# Designing a nanobody against a Mortierella HPt protein

The target is a histidine phosphotransfer (HPt) domain-containing protein from an unclassified Mortierella fungus; the sequence may represent just one domain.

Target sequence: MDDEDEFSKNLVHNYFEQAQSAFDDMDAAMSSSDLAALSRLGHFLKGSSAQLGVLKVKASCEKLQYYGQGKDAQGQHSHISNEEAEKQIRILLVQMRREYDEAESYLRDFYREESPLSQE

The site is helical, with the hydrophobic residues Phe7, Leu11, Leu41 and Phe44 set among polar ones such as Glu4, Asn10, Asn14, Asp25, Arg40 and Ser48. The binder is a 119-residue nanobody, numbered sequentially rather than by an antibody convention.

Starting nanobody: QVQLVESGGGLVQAGGSLRLSCAASGSISNIKVMGWYRQAPGKQRELVAAITGDGGTKYADSVKGRFTISRDNAKNTVYLQMNSLKPGDTAVYYCNLQLVRDYELLDYWGQGTQVTVSS

Structure prediction before any mutation:
């Protein structure tokens, strides 16, 4: 593997660690009904996903950011209750995890991390 | 607060060498990328070389084989060894540090150091 492949792979692995940490903290924030924390975590993971072109996760994180602010999925004010926001966020987090797992699988395959031929 | 201190710039004849250093101090954790950018008069700032926290490196095509980025993890310091310098390398060189703190992506920049390569 040459130096530029290693640079890109390091950034992608950093993203994997950041995403796992963010998902763990989203679960903790749900347990404490901390909508502000959920919005901040959505904003963070949206930016990290955008940098790598992980577009499905980016879009779901934007919705999370909005729900955590009491807005609808399009970012408009909707007078949504905290209880309804949490319900929507629980549904959204299941989708986000699936989208993330798909992206992680693609990125690991791209870098041939599970291939015996990756010694170049 | 993070501070970046650059050193090693100056005047050198074509074909010569310089070594730039950038020391990061303050509240440093979770370094994502450190690197060097340069900007010549009338041009846009461009990446020269970057190194990740785990040691992966990247170089601009114009400097490959001549410049080497390296890092001393214990000192949070990045170096740029510049060999076979050309007049086209004349620019202000800026140190950059990207890190993550409390779920924010943060950029810090040095003040810049002049490198001038004479014919």
């Amino acid at each position: 593997m040459d130096d530029e492949d290693e640079f890109s792979k390091n950034l992608v692995h950093n993203y994997f660690e950041q995403a796992q940490s963010a998902f763990d903290d989203m679960d903790a924030a749900m347990s404490s009904s901390d909508l502000a924390a959920l919005s901040r975590l959505g904003h963070f993971l949206k930016g990290s996903s955008a940098q790598l072109g992980v577009l499905k996760v980016k879009a779901s994180c934007e919705k999370l950011q909005y729900y955590g602010q009491g807005k609808d999925a399009q970012g408009q004010h909707s007078h949504i209750s905290n209880e309804e926001a949490e319900k929507q966020i629980r549904i959204l987090l299941v989708q986000m995890r699936r989208e993330y797992d798909e992206a992680e699988s693609y990125l690991r395959d791209f870098y041939r991390e599970e291939s015996p031929l990756s010694q170049e | 607060q993070v501070q970046l201190v650059e050193s090693g710039g100056g005047l050198v004849q074509a074909g010569g060498s310089l070594r730039l250093s950038c020391a990061a101090s303050g509240s440093i954790s979770n370094i994502k990328v450190m690197g060097w950018y340069r900007q010549a008069p009338g041009k846009q700032r461009e990446l020269v070389a970057a190194i990740t926290g785990d040691g992966g490196t990247k170089y601009a095509d114009s400097v490959k084989g001549r410049f080497t980025i390296s890092r001393d993890n214990a000192k949070n310091t990045v170096y740029l060894q510049m060999n076979s310098l050309k007049p086209g390398d004349t620019a202000v060189y800026y140190c950059n540090l990207q890190l993550v703190r409390d779920y924010e992506l943060l950029d810090y920049w040095g003040q810049g150091t002049q490198v001038t390569v004479s014919s």

All structures and binding effects here, however plausible, are computed and not measured. Each round mutates the working design, the best nanobody so far, and is judged against it.

## CDR1 and CDR2 along the target's first helix

Round 1 puts tyrosine in place of Ile51 and tryptophan in place of Gly56, a pair computed to be strongly unfavorable. Ile51 only grazes the target's Phe7, while the backbone of Gly56 hydrogen-bonds to the target's Asn10. The variant has no reliable docked structure. The rings may disturb CDR2, but neither can be blamed alone.

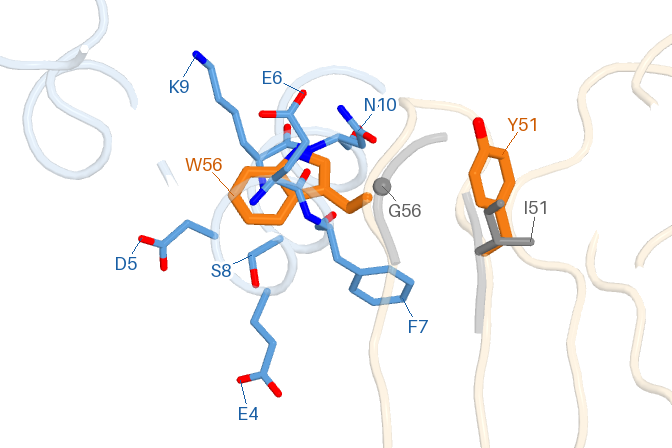
Tyr51 and Trp56, overlaid on the earlier pose near target residues Glu4 to Asn10, with old side chains gray, new ones orange and the target's blue. Throughout, dashed lines are the polar contacts of just the one model drawn; the description keeps to bonds found in a majority of the models.

In round 2, lysine in place of Asn30 leaves predicted binding essentially unchanged. Neither side chain holds a steady contact with the target from this CDR1 position, and Asn30 stays.

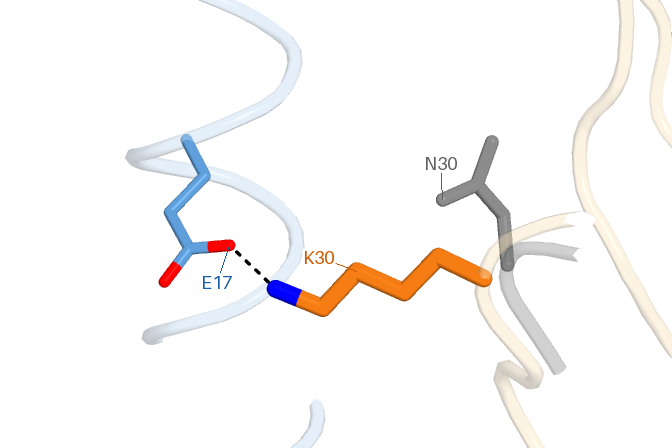
Lysine in place of Asn30, with the target's Glu17.

With serine in place of Ala50, the round 3 nanobody is far less likely to bind, by the model. Alanine's methyl group rests against the target's Phe7, whereas the serine variant cannot be placed with confidence. A hydroxyl probably suits this nonpolar contact poorly.

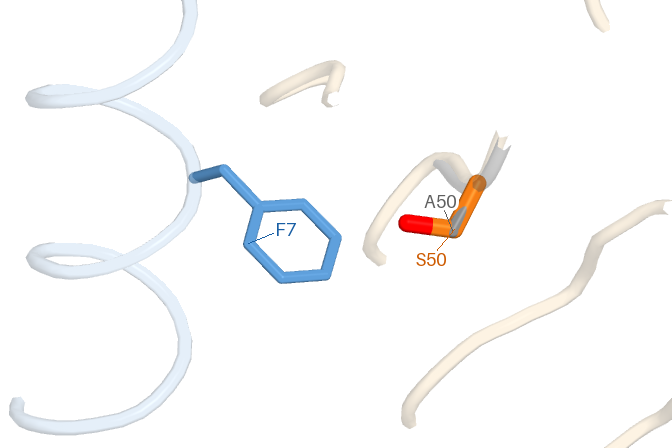
Serine in place of Ala50, overlaid on the earlier pose beside the target's Phe7.

Round 4 tries glycine in place of Ala50, and this too is computed to be very unfavorable, with no dependable pose. Glycine removes the methyl that meets the target's Phe7 and loosens the backbone. Both rounds suggest that a small nonpolar group matters here.

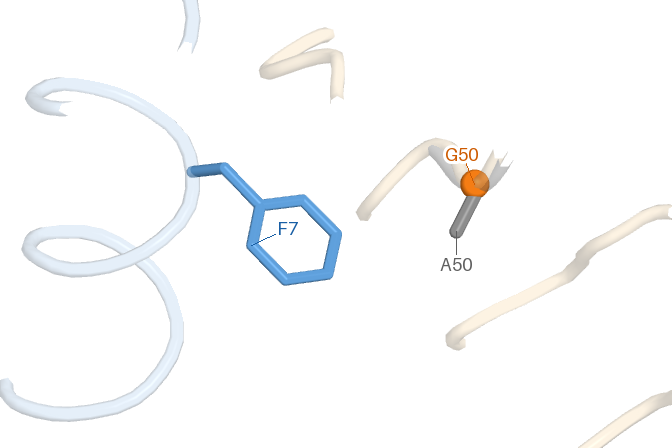
Glycine in place of Ala50, overlaid on the earlier pose beside the target's Phe7.

## CDR2 and CDR3 across the site

Round 5 combines arginine in place of Lys58 with serine in place of Asp102, and the result is less likely to bind, by the model. Arg58 keeps lysine's contact with the target's Phe7 and adds a hydrogen bond to its Ser8. In CDR3, a salt bridge to the target's Arg40 gives way to a backbone hydrogen bond. The lost charge pair may contribute, though the mutations are not separated.

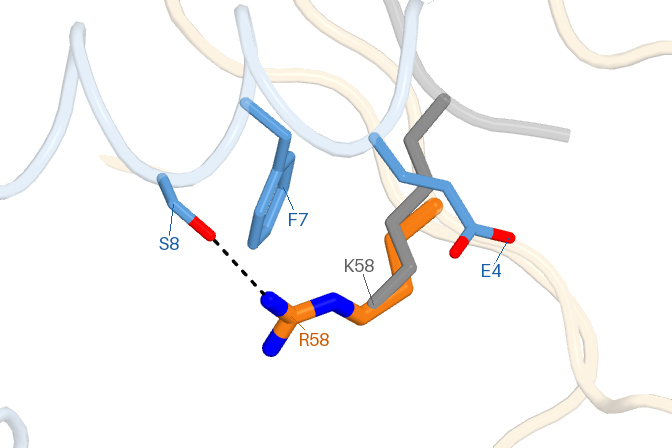
Arginine in place of Lys58, with the target's Glu4, Phe7 and Ser8.

Methionine in place of Ala50, leucine in place of Asp54 and tyrosine in place of Thr57 make round 6, computed to be highly unfavorable. No trustworthy complex emerges. Asp54 only brushes the target's Asn10, and Thr57 its Asp3, Glu4 and Phe7. Methionine might overfill alanine's space against Phe7, but any of the three could be responsible.

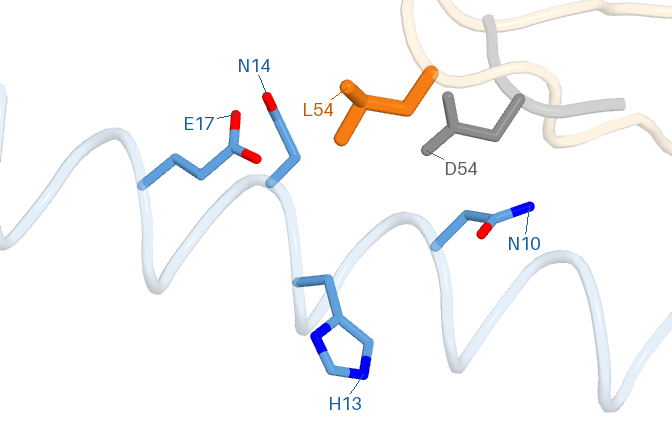
Leucine in place of Asp54, with the target's Asn10, His13, Asn14 and Glu17.

Round 7 has only asparagine in place of Thr57, and the model finds binding much less likely, with no convincing pose. Threonine's faint contacts with the target do not explain so large an effect.

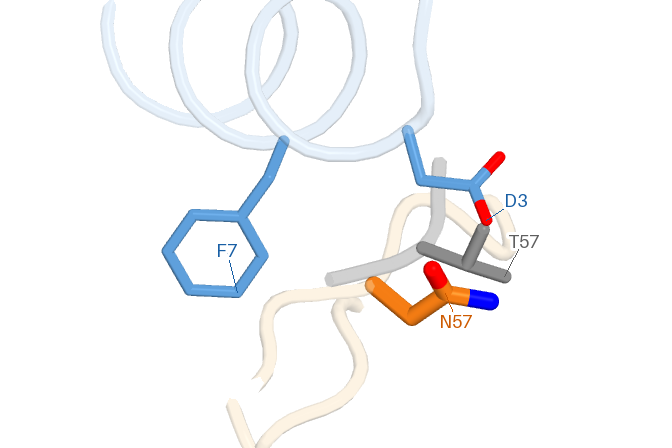
Asparagine in place of Thr57, with the target's Asp3 and Phe7.

In round 8, valine in place of Ile51 and glycine in place of Asp102 are computed to be sharply unfavorable. Valine skims the target's Phe7 as isoleucine does, but glycine loses the salt bridge to the target's Arg40 and gains nothing steady. A more flexible CDR3 is one possible cause.

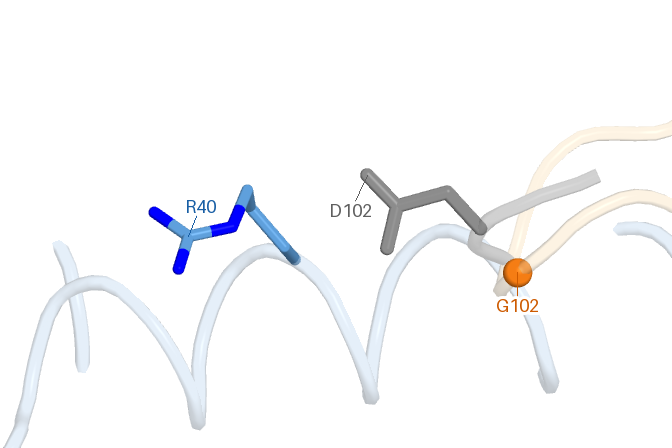
Glycine in place of Asp102, with the target's Arg40.

Round 9 brings alanine in place of Thr52 and asparagine in place of both Asp102 and Leu105, with a computed effect close to neutral. Ala52 still touches the target's Phe7 and Asn10, but loses threonine's contact with Leu11 and hydrogen bond to Asn10. The binder's Gly56 also loses its bond to Asn10. Asn102 trades the salt bridge to the target's Arg40 for a backbone hydrogen bond, while Asn105 keeps leucine's contact with the target's Phe44 and bonds to its Ser48. Gains and losses may cancel, and none of the three is kept.

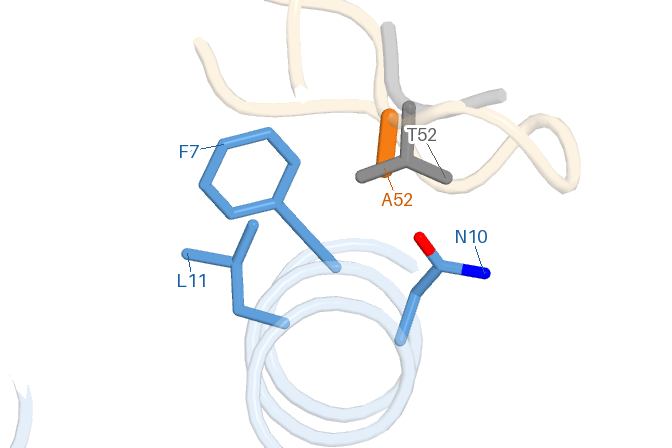
Alanine in place of Thr52, with the target's Phe7, Asn10 and Leu11.

Threonine in place of Asp102 and asparagine in place of Tyr103 leave the round 10 design far less likely to bind, by the model. Tyr103 lies against the target's Ser21, Ala22, Asp25, Leu41 and Phe44, hydrogen-bonding to Ser21 and Asp25. Asparagine is too short to cover that surface, a plausible reason why no reliable pose remains, although the charge that pairs with the target's Arg40 goes too.

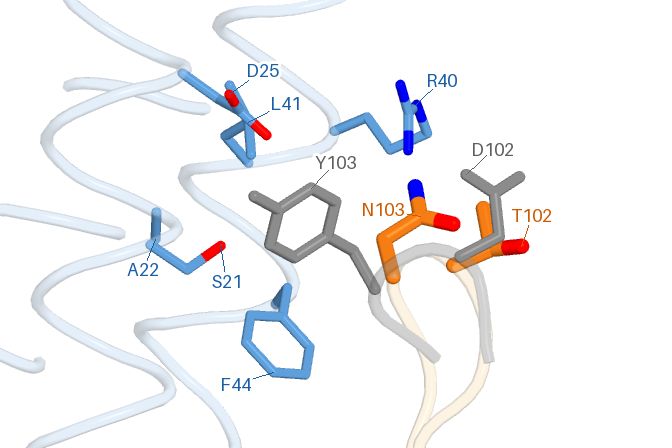
Thr102 and Asn103, overlaid on the earlier pose with the target's Ser21, Ala22, Asp25, Arg40, Leu41 and Phe44.

Round 11 takes asparagine in place of Leu105 alone, which is computed to be favorable and joins the working design. Both residues lie against the target's Phe44, and round 9's bond to Ser48 is not seen, so the contacts do not explain the gain. The comparison does suggest that round 9's other two mutations together carry a cost.

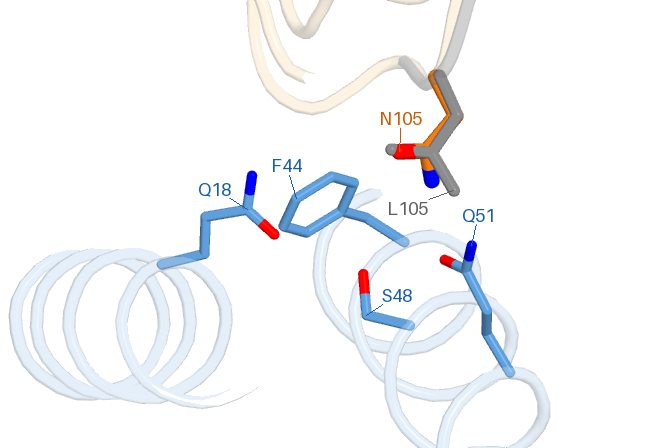
Asparagine in place of Leu105, with the target's Gln18, Phe44, Ser48 and Gln51.

## The middle of the site, around the target's Asn14

Round 12 introduces lysine in place of Asn30, isoleucine in place of Lys32 and glutamine in place of Asp54. This nanobody is more likely to bind, by the model, and all three are carried forward. Lys30 now forms a salt bridge with the target's Glu17. Ile32 rests on the target's Asn14, giving up lysine's contact with Leu11 and hydrogen bond to Gln51. Gln54, longer than aspartate and uncharged, lies along the target's Asn10 and hydrogen-bonds to Asn14.

These gains seem to outweigh the losses, which include the binder's Thr52 leaving Leu11 and its Asn105 drawing back from Phe44. No single mutation earns the credit, and since Lys30 alone is neutral in round 2, its salt bridge appears to depend on context.

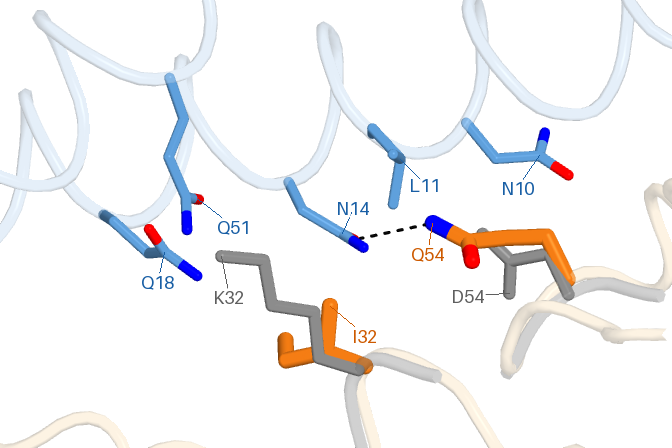
Isoleucine in place of Lys32 and glutamine in place of Asp54, with the target's Asn10, Leu11, Asn14, Gln18 and Gln51.

For round 13, methionine in place of Ile32 and asparagine in place of Thr52 are computed to be strongly unfavorable. Met32 still meets the target's Asn14, and Asn52 keeps threonine's contacts while adding a hydrogen bond to the backbone of the target's Phe7. The binder's Gly56 loses its bond to Asn10, but round 9 tolerates that loss, so it is at most a partial explanation.

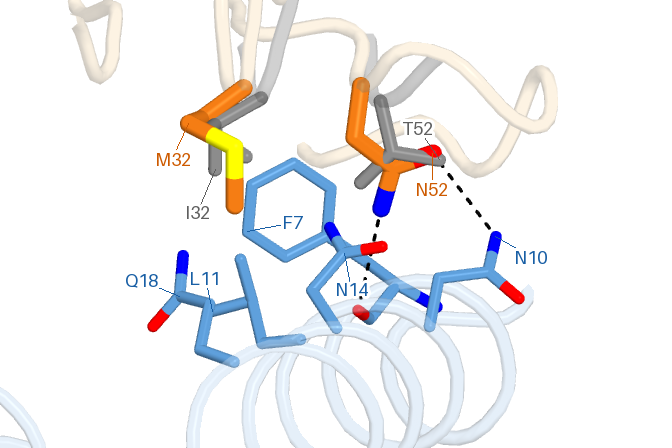
Met32 and Asn52, with the target's Phe7, Asn10, Leu11, Asn14 and Gln18.

Round 14 places proline in place of Ile32, phenylalanine in place of Ile51 and isoleucine in place of Val100; by the model, binding becomes much less likely. Pro32 lets go of the target's Asn14, and Phe51 remains at the fringe of Phe7. Ile100 adds the target's Gln18 to valine's contact with Phe44, but the nanobody shifts and Gly56 again loses its hydrogen bond. Proline's rigid backbone may reshape CDR1, though its effect is not isolated.

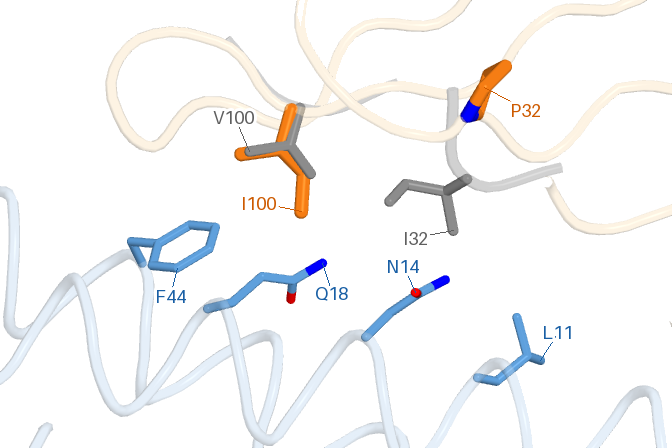
Pro32 and Ile100, with the target's Leu11, Asn14, Gln18 and Phe44.

## Around the target's Phe44 and Phe7

Serine in place of Asn105, in round 15, makes little computed difference. Both small polar residues have only a glancing contact with the target's Phe44, and Asn105 stays.

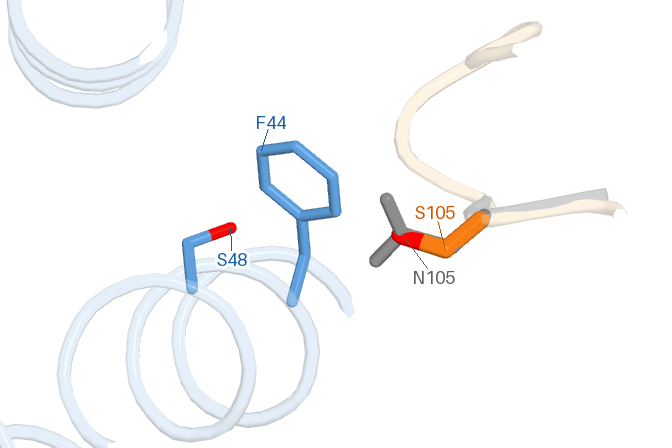
Serine in place of Asn105, with the target's Phe44 and Ser48.

Round 16 pairs glutamate in place of Thr57 with histidine in place of Asn105. The combination is computed to be favorable, and both enter the working design. Histidine's ring lies against the target's Phe44 and Ser48, hydrogen-bonding to both backbones and to the serine side chain. Glu57 exchanges threonine's light contacts for a position near the target's Asp3, where like charges should repel. Histidine is thus the likelier source of the gain, although it is not tested alone.

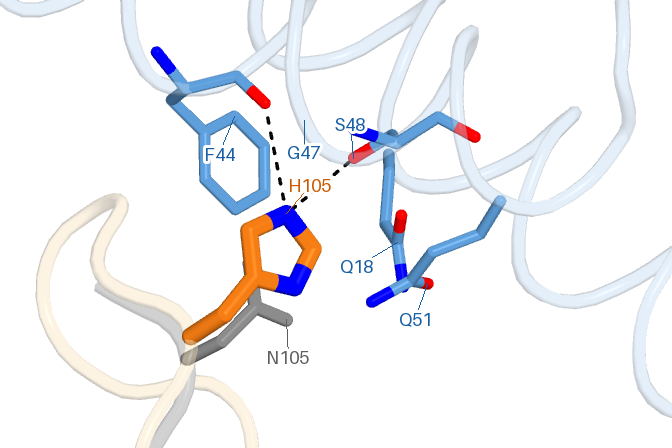
Histidine in place of Asn105, with the target's Gln18, Phe44, Gly47, Ser48 and Gln51.

With phenylalanine in place of Lys58 and methionine in place of Val100, the round 17 variant is far less likely to bind, by the model, and its placement is uncertain. Lys58 lies along the target's Glu4 and Phe7, and Val100 against its Phe44. Either replacement could crowd these contacts, and phenylalanine also removes a positive charge beside an acidic patch.

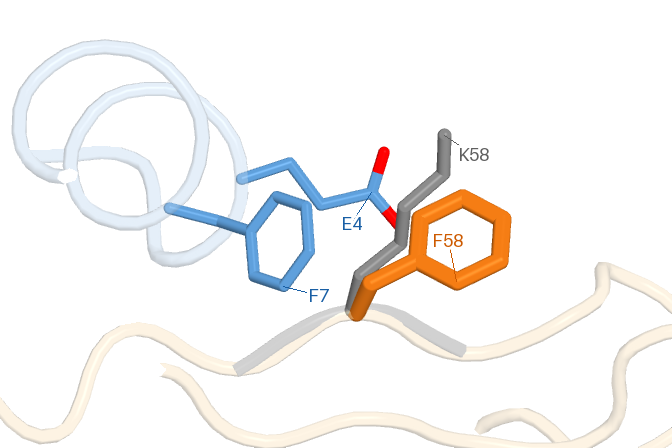
Phenylalanine in place of Lys58, overlaid on the earlier pose with the target's Glu4 and Phe7.

In round 18, arginine in place of Ile51 is computed to be roughly neutral and is not adopted. Both make minimal contact with the target's Phe7. Tolerance of so long a residue suggests that size at this position does not by itself explain rounds 1 and 14.

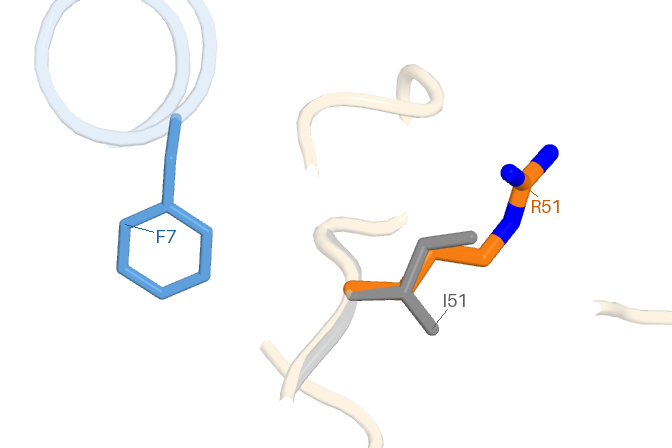
Arginine in place of Ile51, with the target's Phe7.

## The assembled interface

The best design is that of round 16, carrying Lys30, Ile32, Gln54, Glu57 and His105. By the model, it is far more likely to bind than the starting nanobody, and its interface is predicted with confidence.

Final nanobody: QVQLVESGGGLVQAGGSLRLSCAASGSISKIIVMGWYRQAPGKQRELVAAITGQGGEKYADSVKGRFTISRDNAKNTVYLQMNSLKPGDTAVYYCNLQLVRDYEHLDYWGQGTQVTVSS

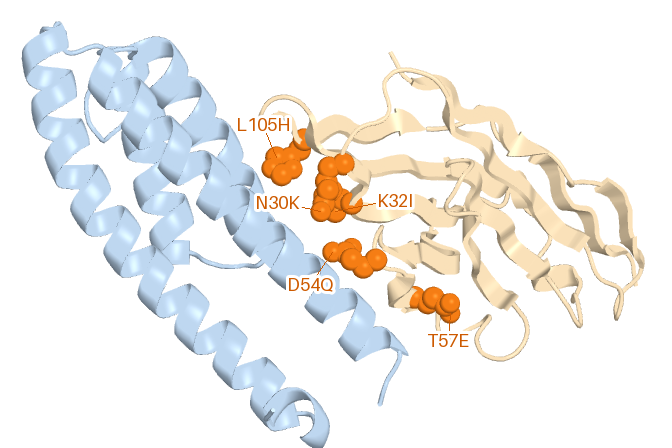
The whole final complex, with the target pale blue, the binder pale orange and side chains that differ from the start as orange spheres.

The predictions favor a binder that covers both of the target's phenylalanines. Phe7 is met by the binder's Val33, Ala50, Thr52 and Lys58, and position 50 appears to need a small nonpolar side chain. Phe44 is met by Val100, Tyr103 and His105. Rings that also hydrogen-bond suit this patch, with tyrosine reaching the target's Ser21 and Asp25, and histidine its Ser48.

Between them, the predictions favor hydrogen bonds from the binder's Thr52 and Gly56 backbone to the target's Asn10, with Gln54 and Ile32 against its Asn14. The binder's Lys30 and framework Lys64 pair with the target's Glu17 and Glu4. Asp102 is retained, although its salt bridge to the target's Arg40 is absent from the final model.

The clearest mutations to avoid are serine or glycine at binder position 50 and asparagine at 57, each computed to be very unfavorable alone. Shrinking Tyr103, enlarging Gly56 or Val100, and putting proline at 32 or glycine at 102 also look risky, though the predictions for these come only from combinations.